# Shaping a minibinder for a methyltransferase domain

The starting design is a 93-residue minibinder that lays two helices against its target, a methyltransferase domain protein.

Target sequence: MLKKIDRGRLFLEAHSDLFECPLCHQQVFANESGLICPNRHRFDLSKKGTLFFLDHPVKTEYDQGMFVPRSRMIQSGMYRPVLEAISHQIEQSENILDIGCGEGSFLTQLLDGQEKTAVGFDIAKEGVYLATNHTVSAFWCVADLTNLPFAPASFDTILNLFSPSNYQEFDRIMKPGGQVIKVVPAAGYLKELRQAFYPDDSAKQVYSNERVVDKFFEKYPQASRERICYPFSIPEDRRLDLLAMSPLEWGASNEQIAKVRENPLYEITVDIELLVAKVS

Starting design: MRLEFEFDENLSASENFERLLKLRKELEKEGQYQLAMQAFLQAFRYAKEKGIDISPSLYEEAINFLKNNKAYFNEFEAEMLVSALEKEKKEAS

Backbone model:
Amino acid sequence: MLKKIDRGRLFLEAHSDLFECPLCHQQVFANESGLICPNRHRFDLSKKGTLFFLDHPVKTEYDQGMFVPRSRMIQSGMYRPVLEAISHQIEQSENILDIGCGEGSFLTQLLDGQEKTAVGFDIAKEGVYLATNHTVSAFWCVADLTNLPFAPASFDTILNLFSPSNYQEFDRIMKPGGQVIKVVPAAGYLKELRQAFYPDDSAKQVYSNERVVDKFFEKYPQASRERICYPFSIPEDRRLDLLAMSPLEWGASNEQIAKVRENPLYEITVDIELLVAKVS
Amino acid sequence: MRLEFEFDENLSASENFERLLKLRKELEKEGQYQLAMQAFLQAFRYAKEKGIDISPSLYEEAINFLKNNKAYFNEFEAEMLVSALEKEKKEAS
């Protein structure tokens, strides 16, 4: 019923205190067009109800071609056990930020039937535009993780799902007593696909998350760590979407890619680590 | 999106390798970072197939490219690619 831009405007009217100007770092105020700071920097809502906090366009070579297959795979239930674990962890959350939200399916499924304040951002505006097609009450914006447009102490929960971290920014925007929930692939993540593309190259089949996990625990020494590993039976009409959702084929020859497409996988391993840090 | 590049049968393997590395630089200048990374990976695969020695400095260039442009890559895939390239660099030295 409400237009996307009107949903965005209502969100900003209610929650402009979550934001700050990424140019001057002053508090922003909502108006009918979007956000404005005391130094007259303006961030106008798009027709899709999003804000763009970048100074200049970021050129990406992706259109919707990678985000749409990823959305289909998430909606097929590929990550359901992971999302169920996160749902338990966020039961008491009130203000959620999704770091690198992509096309928005993870956050959308976590918010299903929930009345929580939520913001998702990504640097890729193509993903953010797709995210606006979800009917959840999340606000979607284009932003740079290195200079976030969010006010200090705004979020009680930071979701960092398959996305890069900036722990200095996390410290700034997180409420006292908040939490960071990070999902990191583990050694078996998509192993069947790696084996299919690189059958004779063992270096490309092996993966370790040690560097990423070590960095998280350097920041949050008391964090918890849970491994979630399961096979996912790929629906027949999604088998090619699995191939298109990631860059795993980039180093393979055209001949090997054709072989994999002619013999699609029936099953794929989801193997991840769920890292949770609660900050006093 | 998949990188479009055709190896020229009338050129030497070394010439084709250099053509692909040149395309990588052009793509980077145009802001096509994911295609530039694909060009790196295709050049390394081709060199291995044709017996062309790849210098450790070229592997380091590709690693640094990934690290400097993380915003354009999924964190998992970037870390996996760095790990594989570091191993290849060590074997090349």
């Amino acid at each position: 019923m409400l237009k996307k831009i009107d949903r965005g405007r209502l969100f900003l009217e209610a929650h402009s205190d979550l934001f700050e100007c990424p140019l001057c770092h002053q508090q922003v105020f909502a108006n009918e067009s979007g956000l404005i700071c005391p130094n007259r920097h303006r961030f106008d809502l798009s027709k899709k109800g999003t804000l763009f906090f970048l100074d200049h366009p970021v050129k990406t070579e992706y259109d919707q071609g990678m985000f749409v297959p990823r959305s289909r795979m998430i909606q097929s239930g590929m990550y359901r056990p992971v999302l169920e674990a996160i749902s338990h962890q966020i039961e008491q959350s009130e203000n959620i930020l999704d770091i690198g939200c992509g096309e928005g399916s993870f956050l959308t499924q976590l918010l299903d039937g929930q009345e929580k304040t939520a913001v998702g951002f990504d640097i890729a505006k193509e993903g953010v535009y797709l995210a606006t097609n979800h009917t959840v009450s999340a606000f979607w914006c284009v932003a740079d993780l290195t200079n976030l447009p969010f006010a200090p102490a705004s979020f009680d929960t930071i979701l960092n799902l398959f996305s890069p971290s900036n722990y200095q920014e996390f410290d700034r925007i997180m409420k006292p007593g908040g939490q960071v929930i990070k999902v990191v692939p583990a050694a078996g993540y998509l192993k069947e696909l790696r084996q299919a593309f690189y059958p004779d190259d063992s270096a490309k089949q092996v993966y370790s998350n040690e560097r990423v996990v070590d960095k998280f625990f350097e920041k949050y020494p008391q964090a918890s760590r849970e491994r979630i590993c399961y096979p996912f039976s790929i629906p027949e009409d999604r088998r090619l979407d699995l191939l298109a959702m990631s860059p795993l084929e980039w180093g393979a020859s055209n001949e090997q890619i054709a072989k994999v497409r002619e013999n699609p996988l029936y099953e794929i391993t989801v193997d991840i680590e769920l890292l949770v840090a609660k900050v006093s | 999106m998949r990188l479009e590049f055709e190896f020229d049968e009338n050129l030497s393997a070394s010439e084709n390798f250099e053509r692909l590395l040149k395309l990588r630089k052009e793509l980077e200048k145009e802001g096509q970072y994911q295609l530039a990374m694909q060009a790196f990976l295709q050049a390394f695969r081709y060199a291995k197939e044709k017996g062309i020695d790849i210098s450790p400095s070229l592997y380091e260039e590709a690693i640094n490219f990934l690290k400097n442009n993380k915003a354009y890559f999924n964190e998992f895939e970037a870390e996996m690619l760095v790990s594989a390239l570091e191993k290849e660099k060590k074997e090349a030295s």

On the binder's helix 2, Gln34, Met37, Gln38 and Leu41 gather around the target's loop residue Trp250. On helix 4, Glu75 forms a salt bridge with target Lys182, while Phe76 nestles among target Pro185, Tyr189 and Tyr207.

All structures and binding effects described here are computed, not measured. Each step makes replacements in the current lead, initially the starting design, and is judged against it.

## Helix 4 and the nearby loops

Step 1. What does E77D/M80F, both on helix 4, do?

Result: The pair is predicted to improve binding and becomes the current lead. Asp77 keeps the contact with target Pro247 and adds a salt bridge to Arg70. Phe80 stays against target Leu248 but trades Tyr207 for Arg194 and Lys204, whose long carbon stems can support a ring. Binder Glu88 also gains a salt bridge to Lys204. Either replacement could be responsible.

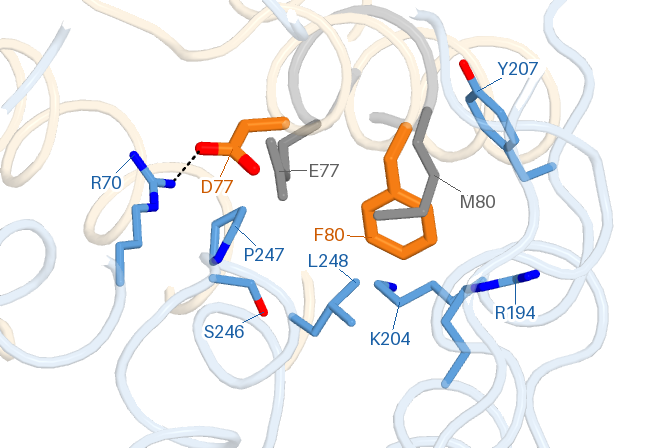
E77D/M80F near target Arg70, Arg194 and Leu248, with old side chains gray, new ones orange and target residues blue. These views use one predicted model apiece and draw its polar contacts as dashes; the text counts only contacts that most of the models share.

Step 2. How does R2I/F76Y, in the N-terminal loop and helix 4, fare?

Result: It is computed to be unfavorable and is dropped. Ile2 lacks arginine's hydrogen bond to target Asn254. Tyr76 keeps the ring's neighbors and adds a hydrogen bond to target Arg194. The lost bond may be the cost, or the hydroxyl may suit this pocket poorly.

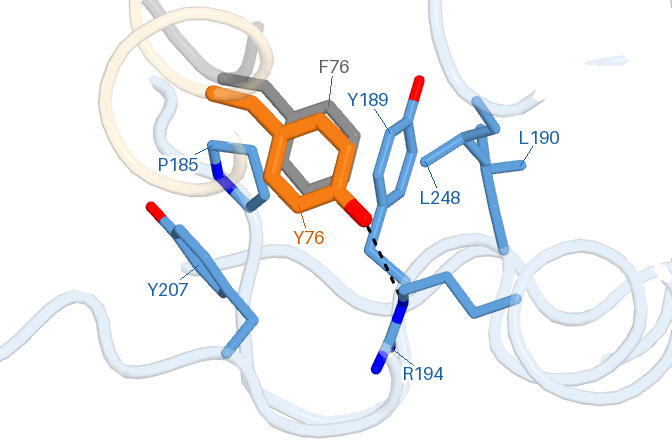
F76Y among target Pro185, Tyr189, Arg194 and Tyr207.

Step 3. What if E88D shortens an acid on helix 4?

Result: Predicted binding is about the same, so the current lead stays. Both acids pair with target Lys204. Aspartate avoids the like charge of target Asp201, with no evident net benefit.

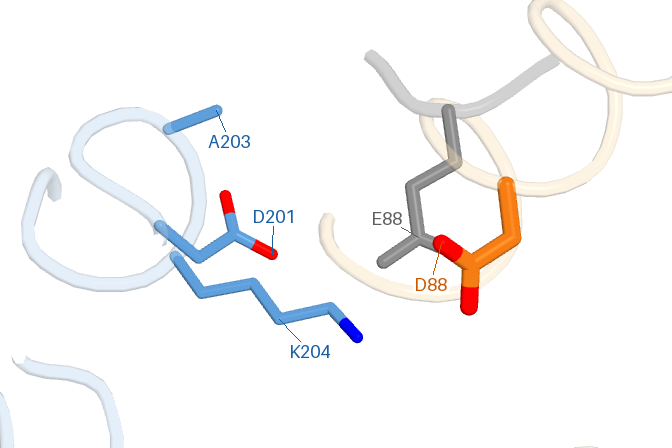
E88D beside target Asp201 and Lys204.

Step 4. What comes of G31S/F76L/F80V, which alters a loop and removes two rings from helix 4?

Result: This set is predicted to impair binding and is discarded. Leu76 leaves the target's Pro185, Tyr189, Tyr207 and Leu248 for Phe162, and Val80 reaches only Tyr207. Binder position 31 remains peripheral. The smaller side chains probably fill the surface less well.

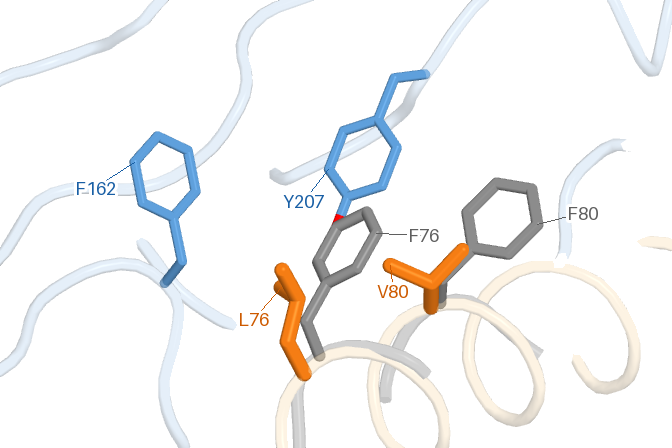
F76L/F80V near target Phe162 and Tyr207, with the old binder laid onto the new pose.

## Helix 2 and the edges of the interface

Step 5. How does the design respond to R45V/K70P, in helix 2 and the loop before helix 4?

Result: The change is computed to be favorable, and both replacements are kept. Val45 rests against target Gly251 and Ser253, where arginine met Ala252 and Ser253. Lys70 only grazed target Pro164, and Pro70 makes no lasting contact. Compact valine may suit the target's loop, or proline may stiffen the binder's.

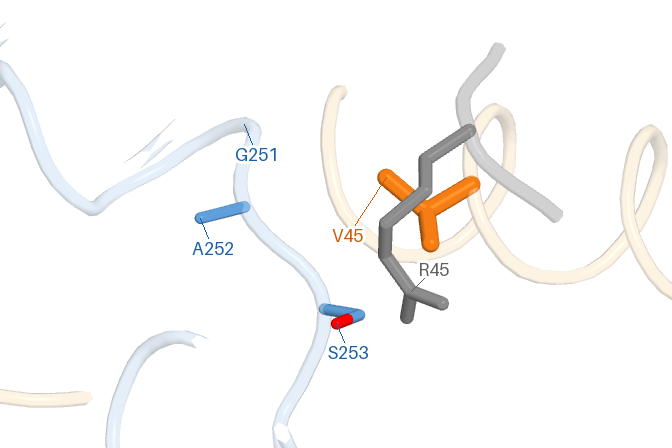
R45V beside target Gly251, Ala252 and Ser253.

Step 6. And Q42A/Y72D, in the same two segments?

Result: These are predicted to impair binding greatly, and neither is kept. Ala42 cannot make glutamine's hydrogen bonds to the backbone of target Trp250 and Ala252. Asp72 loses both the packing and the backbone hydrogen bond that tyrosine had with target Tyr62. Binder Glu75 also loses its backbone bond to target Phe162, so the cause could lie in several places.

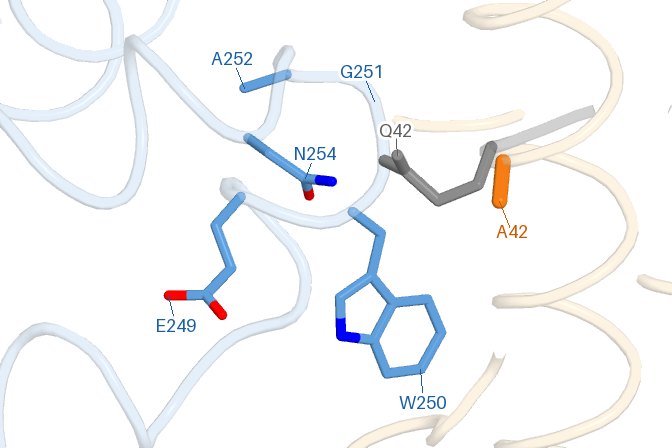
Q42A near target Trp250 and Ala252.

Step 7. What happens with L41M/E49T/E88D, spanning helices 2 and 4?

Result: The trio is predicted to improve binding and is carried forward. Met41 holds on to target Trp250 but not Gly251, Thr49 gives up a faint touch on Ser253, and Asp88 retains the bridge to Lys204. Binder Gln42 even loses its hydrogen bonds to the target's backbone, so the contacts do not explain the gain.

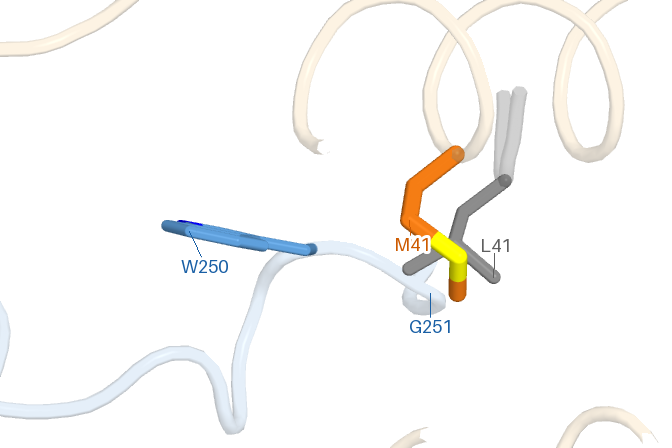
L41M beside target Trp250 and Gly251.

Step 8. What does a ring on helix 4, D88Y, do?

Result: It is computed to be unfavorable, so Asp88 stays. The salt bridge with target Lys204 becomes a hydrogen bond. Although helix 2 regains some contacts, this lysine appears to prefer a charged partner.

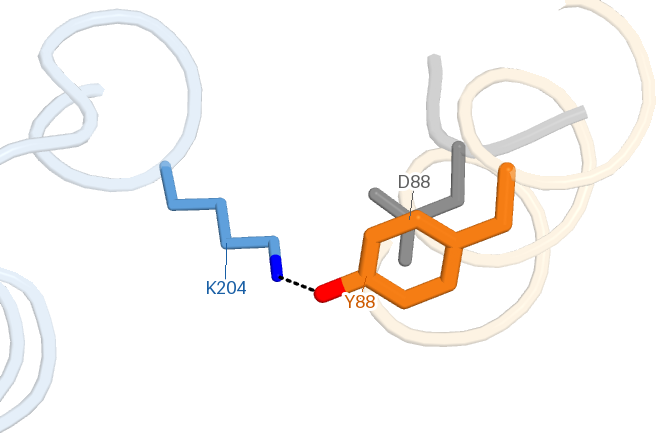
D88Y next to target Lys204.

## The start of helix 4

Step 9. How does Q38W/E75W/K87V, with a tryptophan on each contacting helix, turn out?

Result: It is predicted to impair binding severely and is set aside. Trp38 lies against target Trp250, as glutamine did. Trp75 touches more of the target but forfeits the Lys182 salt bridge, and Val87 loses a hydrogen bond to the backbone of target Ala203. The whole binder shifts, perhaps to accommodate the bulk.

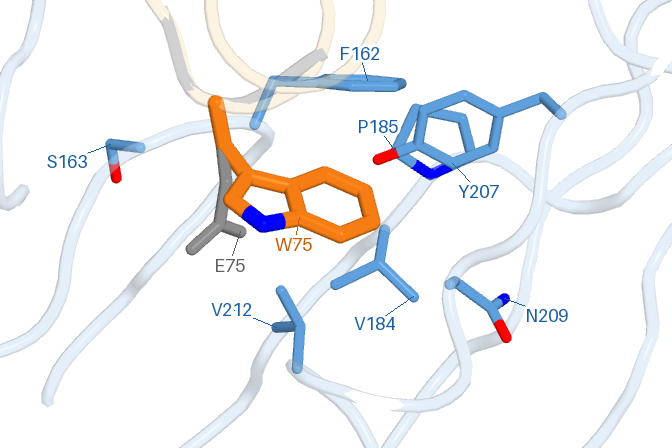
E75W among target Phe162, Val184, Tyr207 and Val212.

Step 10. What about L3F/E75G, which enlarges an N-terminal side chain and removes one from helix 4?

Result: The pair is computed to be unfavorable and is not kept. Neither residue at position 3 engages the target steadily. Gly75 merely brushes target Phe162, losing the backbone hydrogen bond there, the Lys182 bridge and the contacts with Ser163 and Val212. That makes it the likelier cause, especially as glycine tends to loosen helices.

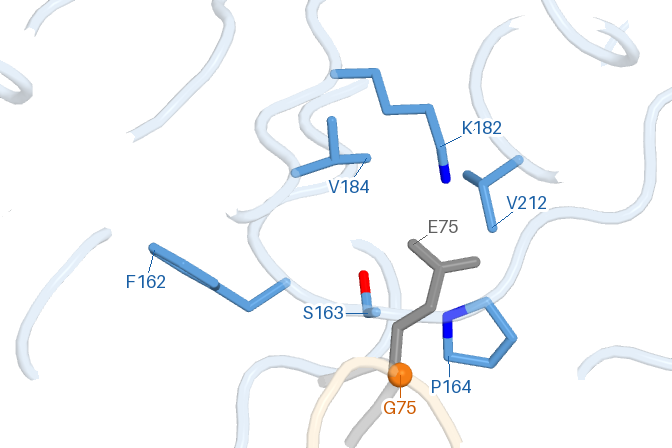
E75G near target Phe162, Ser163 and Lys182.

Step 11. Where does the adjacent pair E75L/F76Y take the design?

Result: It is predicted to impair binding, leaving the current lead unchanged. Leu75 sits against target Ser163 and Pro164 without glutamate's bonds to Lys182 and Phe162. Tyr76 hydrogen-bonds to target Arg194 but lets go of Leu248. The new bond seemingly cannot repay these losses.

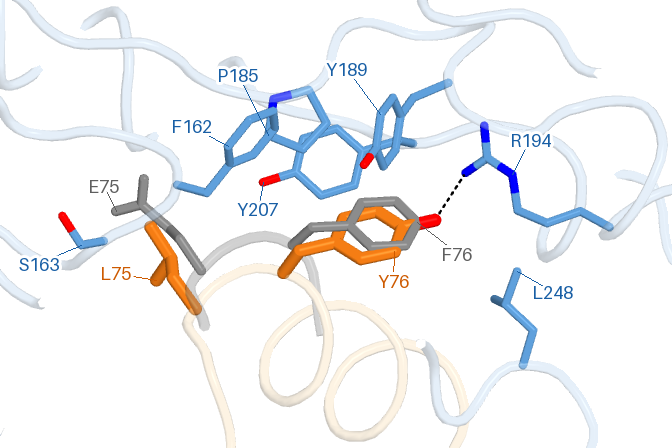
E75L/F76Y near target Phe162, Tyr189 and Arg194.

Step 12. What follows from M41V/E75L/F80A, across both helices?

Result: The set is computed to be strongly unfavorable and is dropped. Val41 still meets target Trp250, but Leu75 again lacks glutamate's polar bonds. Ala80 contacts target Tyr207 in place of Arg194, Tyr198 and Leu248. The binder settles differently, plausibly because two anchors on helix 4 go at once.

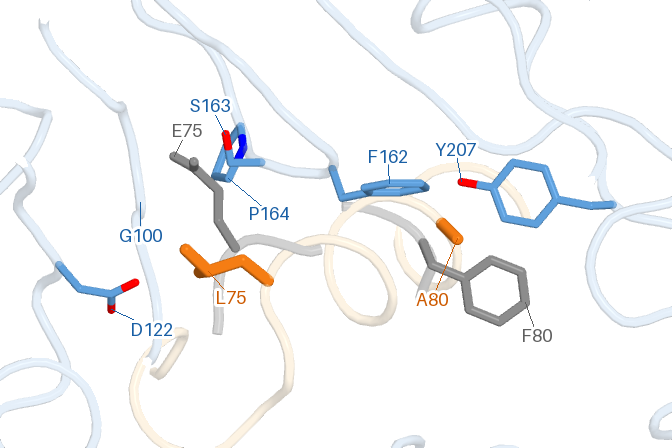
E75L/F80A near target Gly100, Pro164 and Tyr207, with the old binder laid onto the new pose.

## Helix 1 and the Trp250 patch

Step 13. Does R24A, on helix 1, matter?

Result: It is computed to be roughly neutral and is not adopted. Neither side chain has a stable contact with the target, and the contacts gained and lost elsewhere appear to balance.

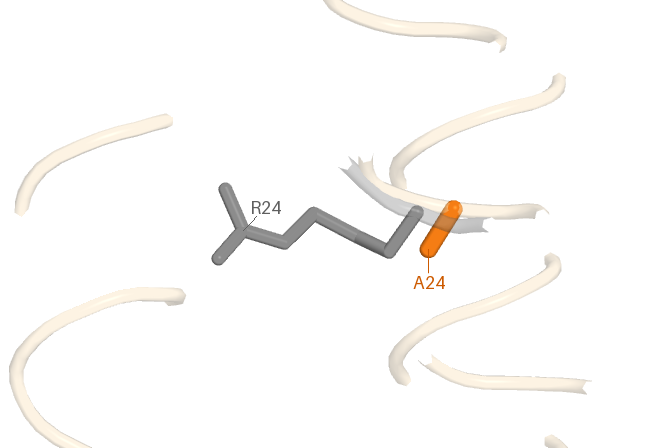
R24A, with no target residue close enough to draw.

Step 14. How does M37Y, on helix 2, compare?

Result: This replacement is predicted to impair binding sharply, so Met37 remains. Both side chains lean on target Trp250, and the contacts do not account for so large a drop. A rigid ring may fit less comfortably than flexible methionine.

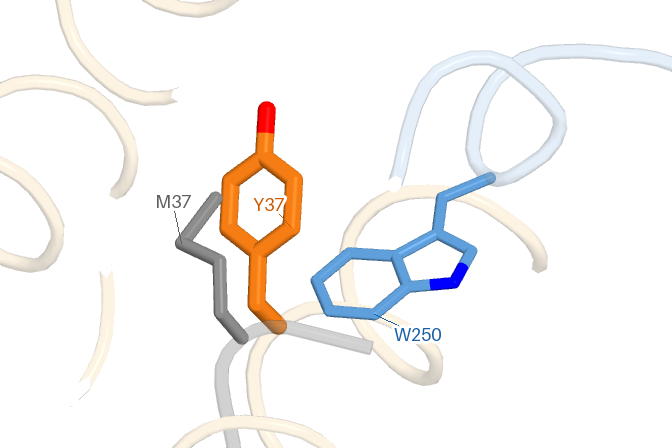
M37Y beside target Trp250.

## Along the face of helix 4

Step 15. What is the effect of removing a positive charge with K87I?

Result: It is computed to be favorable and joins the current lead. Lysine touched target Ala203 and hydrogen-bonded to its backbone, whereas isoleucine lies against both Ala203 and Lys204. Broader nonpolar contact, with less positive charge near a target lysine, may outweigh the lost bond.

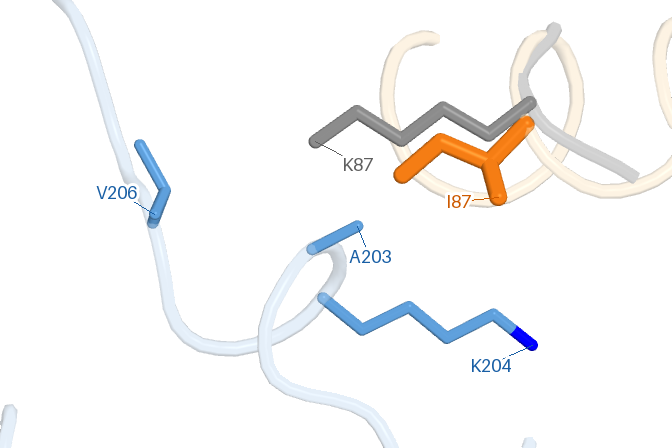
K87I near target Ala203, Lys204 and Val206.

Step 16. And removing a negative charge with D77S?

Result: It is predicted to impair binding greatly, so Asp77 stays. Serine still touches target Pro247, but the Arg70 salt bridge disappears. The binder moves, and its Leu81 comes away from target Pro247 and Trp250. This suggests that the charge pair helps hold helix 4 in place.

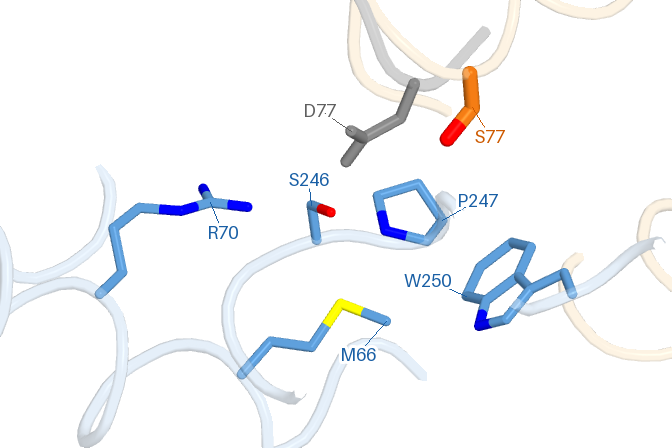
D77S near target Arg70, Pro247 and Trp250.

## The whole interface

The best design comes from step 15 and carries L41M/R45V/E49T/K70P/E77D/M80F/K87I/E88D. It is predicted to bind far better than the starting design, and its interface is modelled with confidence.

Final design: MRLEFEFDENLSASENFERLLKLRKELEKEGQYQLAMQAFMQAFVYAKTKGIDISPSLYEEAINFLKNNPAYFNEFDAEFLVSALEIDKKEAS

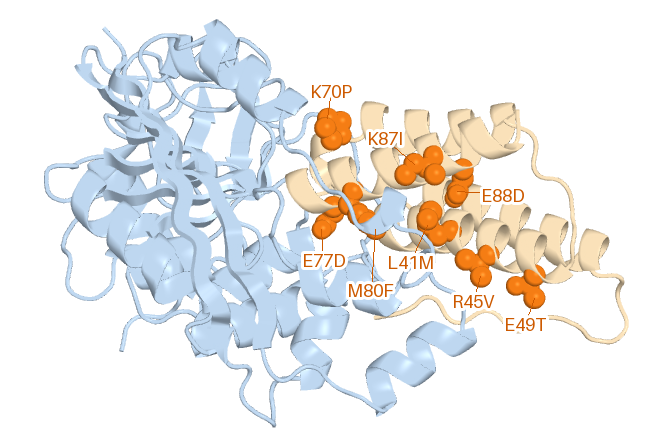
The final complex, with the target pale blue, the binder pale orange and side chains that differ from the start as orange spheres.

## What this target wants

The predictions favor a helix that presents acids to the target's basic residues: Glu75 to Lys182, Asp77 to Arg70, and either acid at position 88 to Lys204. Single replacements support positions 77 and 88. Every set that replaced Glu75 is computed to be unfavorable, though none changed it alone.

Between those charges, they favor substantial nonpolar side chains. Binder Phe76 fits among target Pro185, Tyr189, Tyr207 and Leu248, Phe80 against Arg194, Tyr198 and Leu248, and Ile87 beside Ala203 and Lys204. The evidence for both rings comes from combined replacements. On helix 2, the favored design surrounds target Trp250 with Met37, Gln38 and Met41.

The predictions argue against tyrosine at binder positions 37 and 88 and serine at 77. Less directly, they also warn against shrinking the two phenylalanines, turning Phe76 into tyrosine, or giving up Gln42 and Tyr72 together.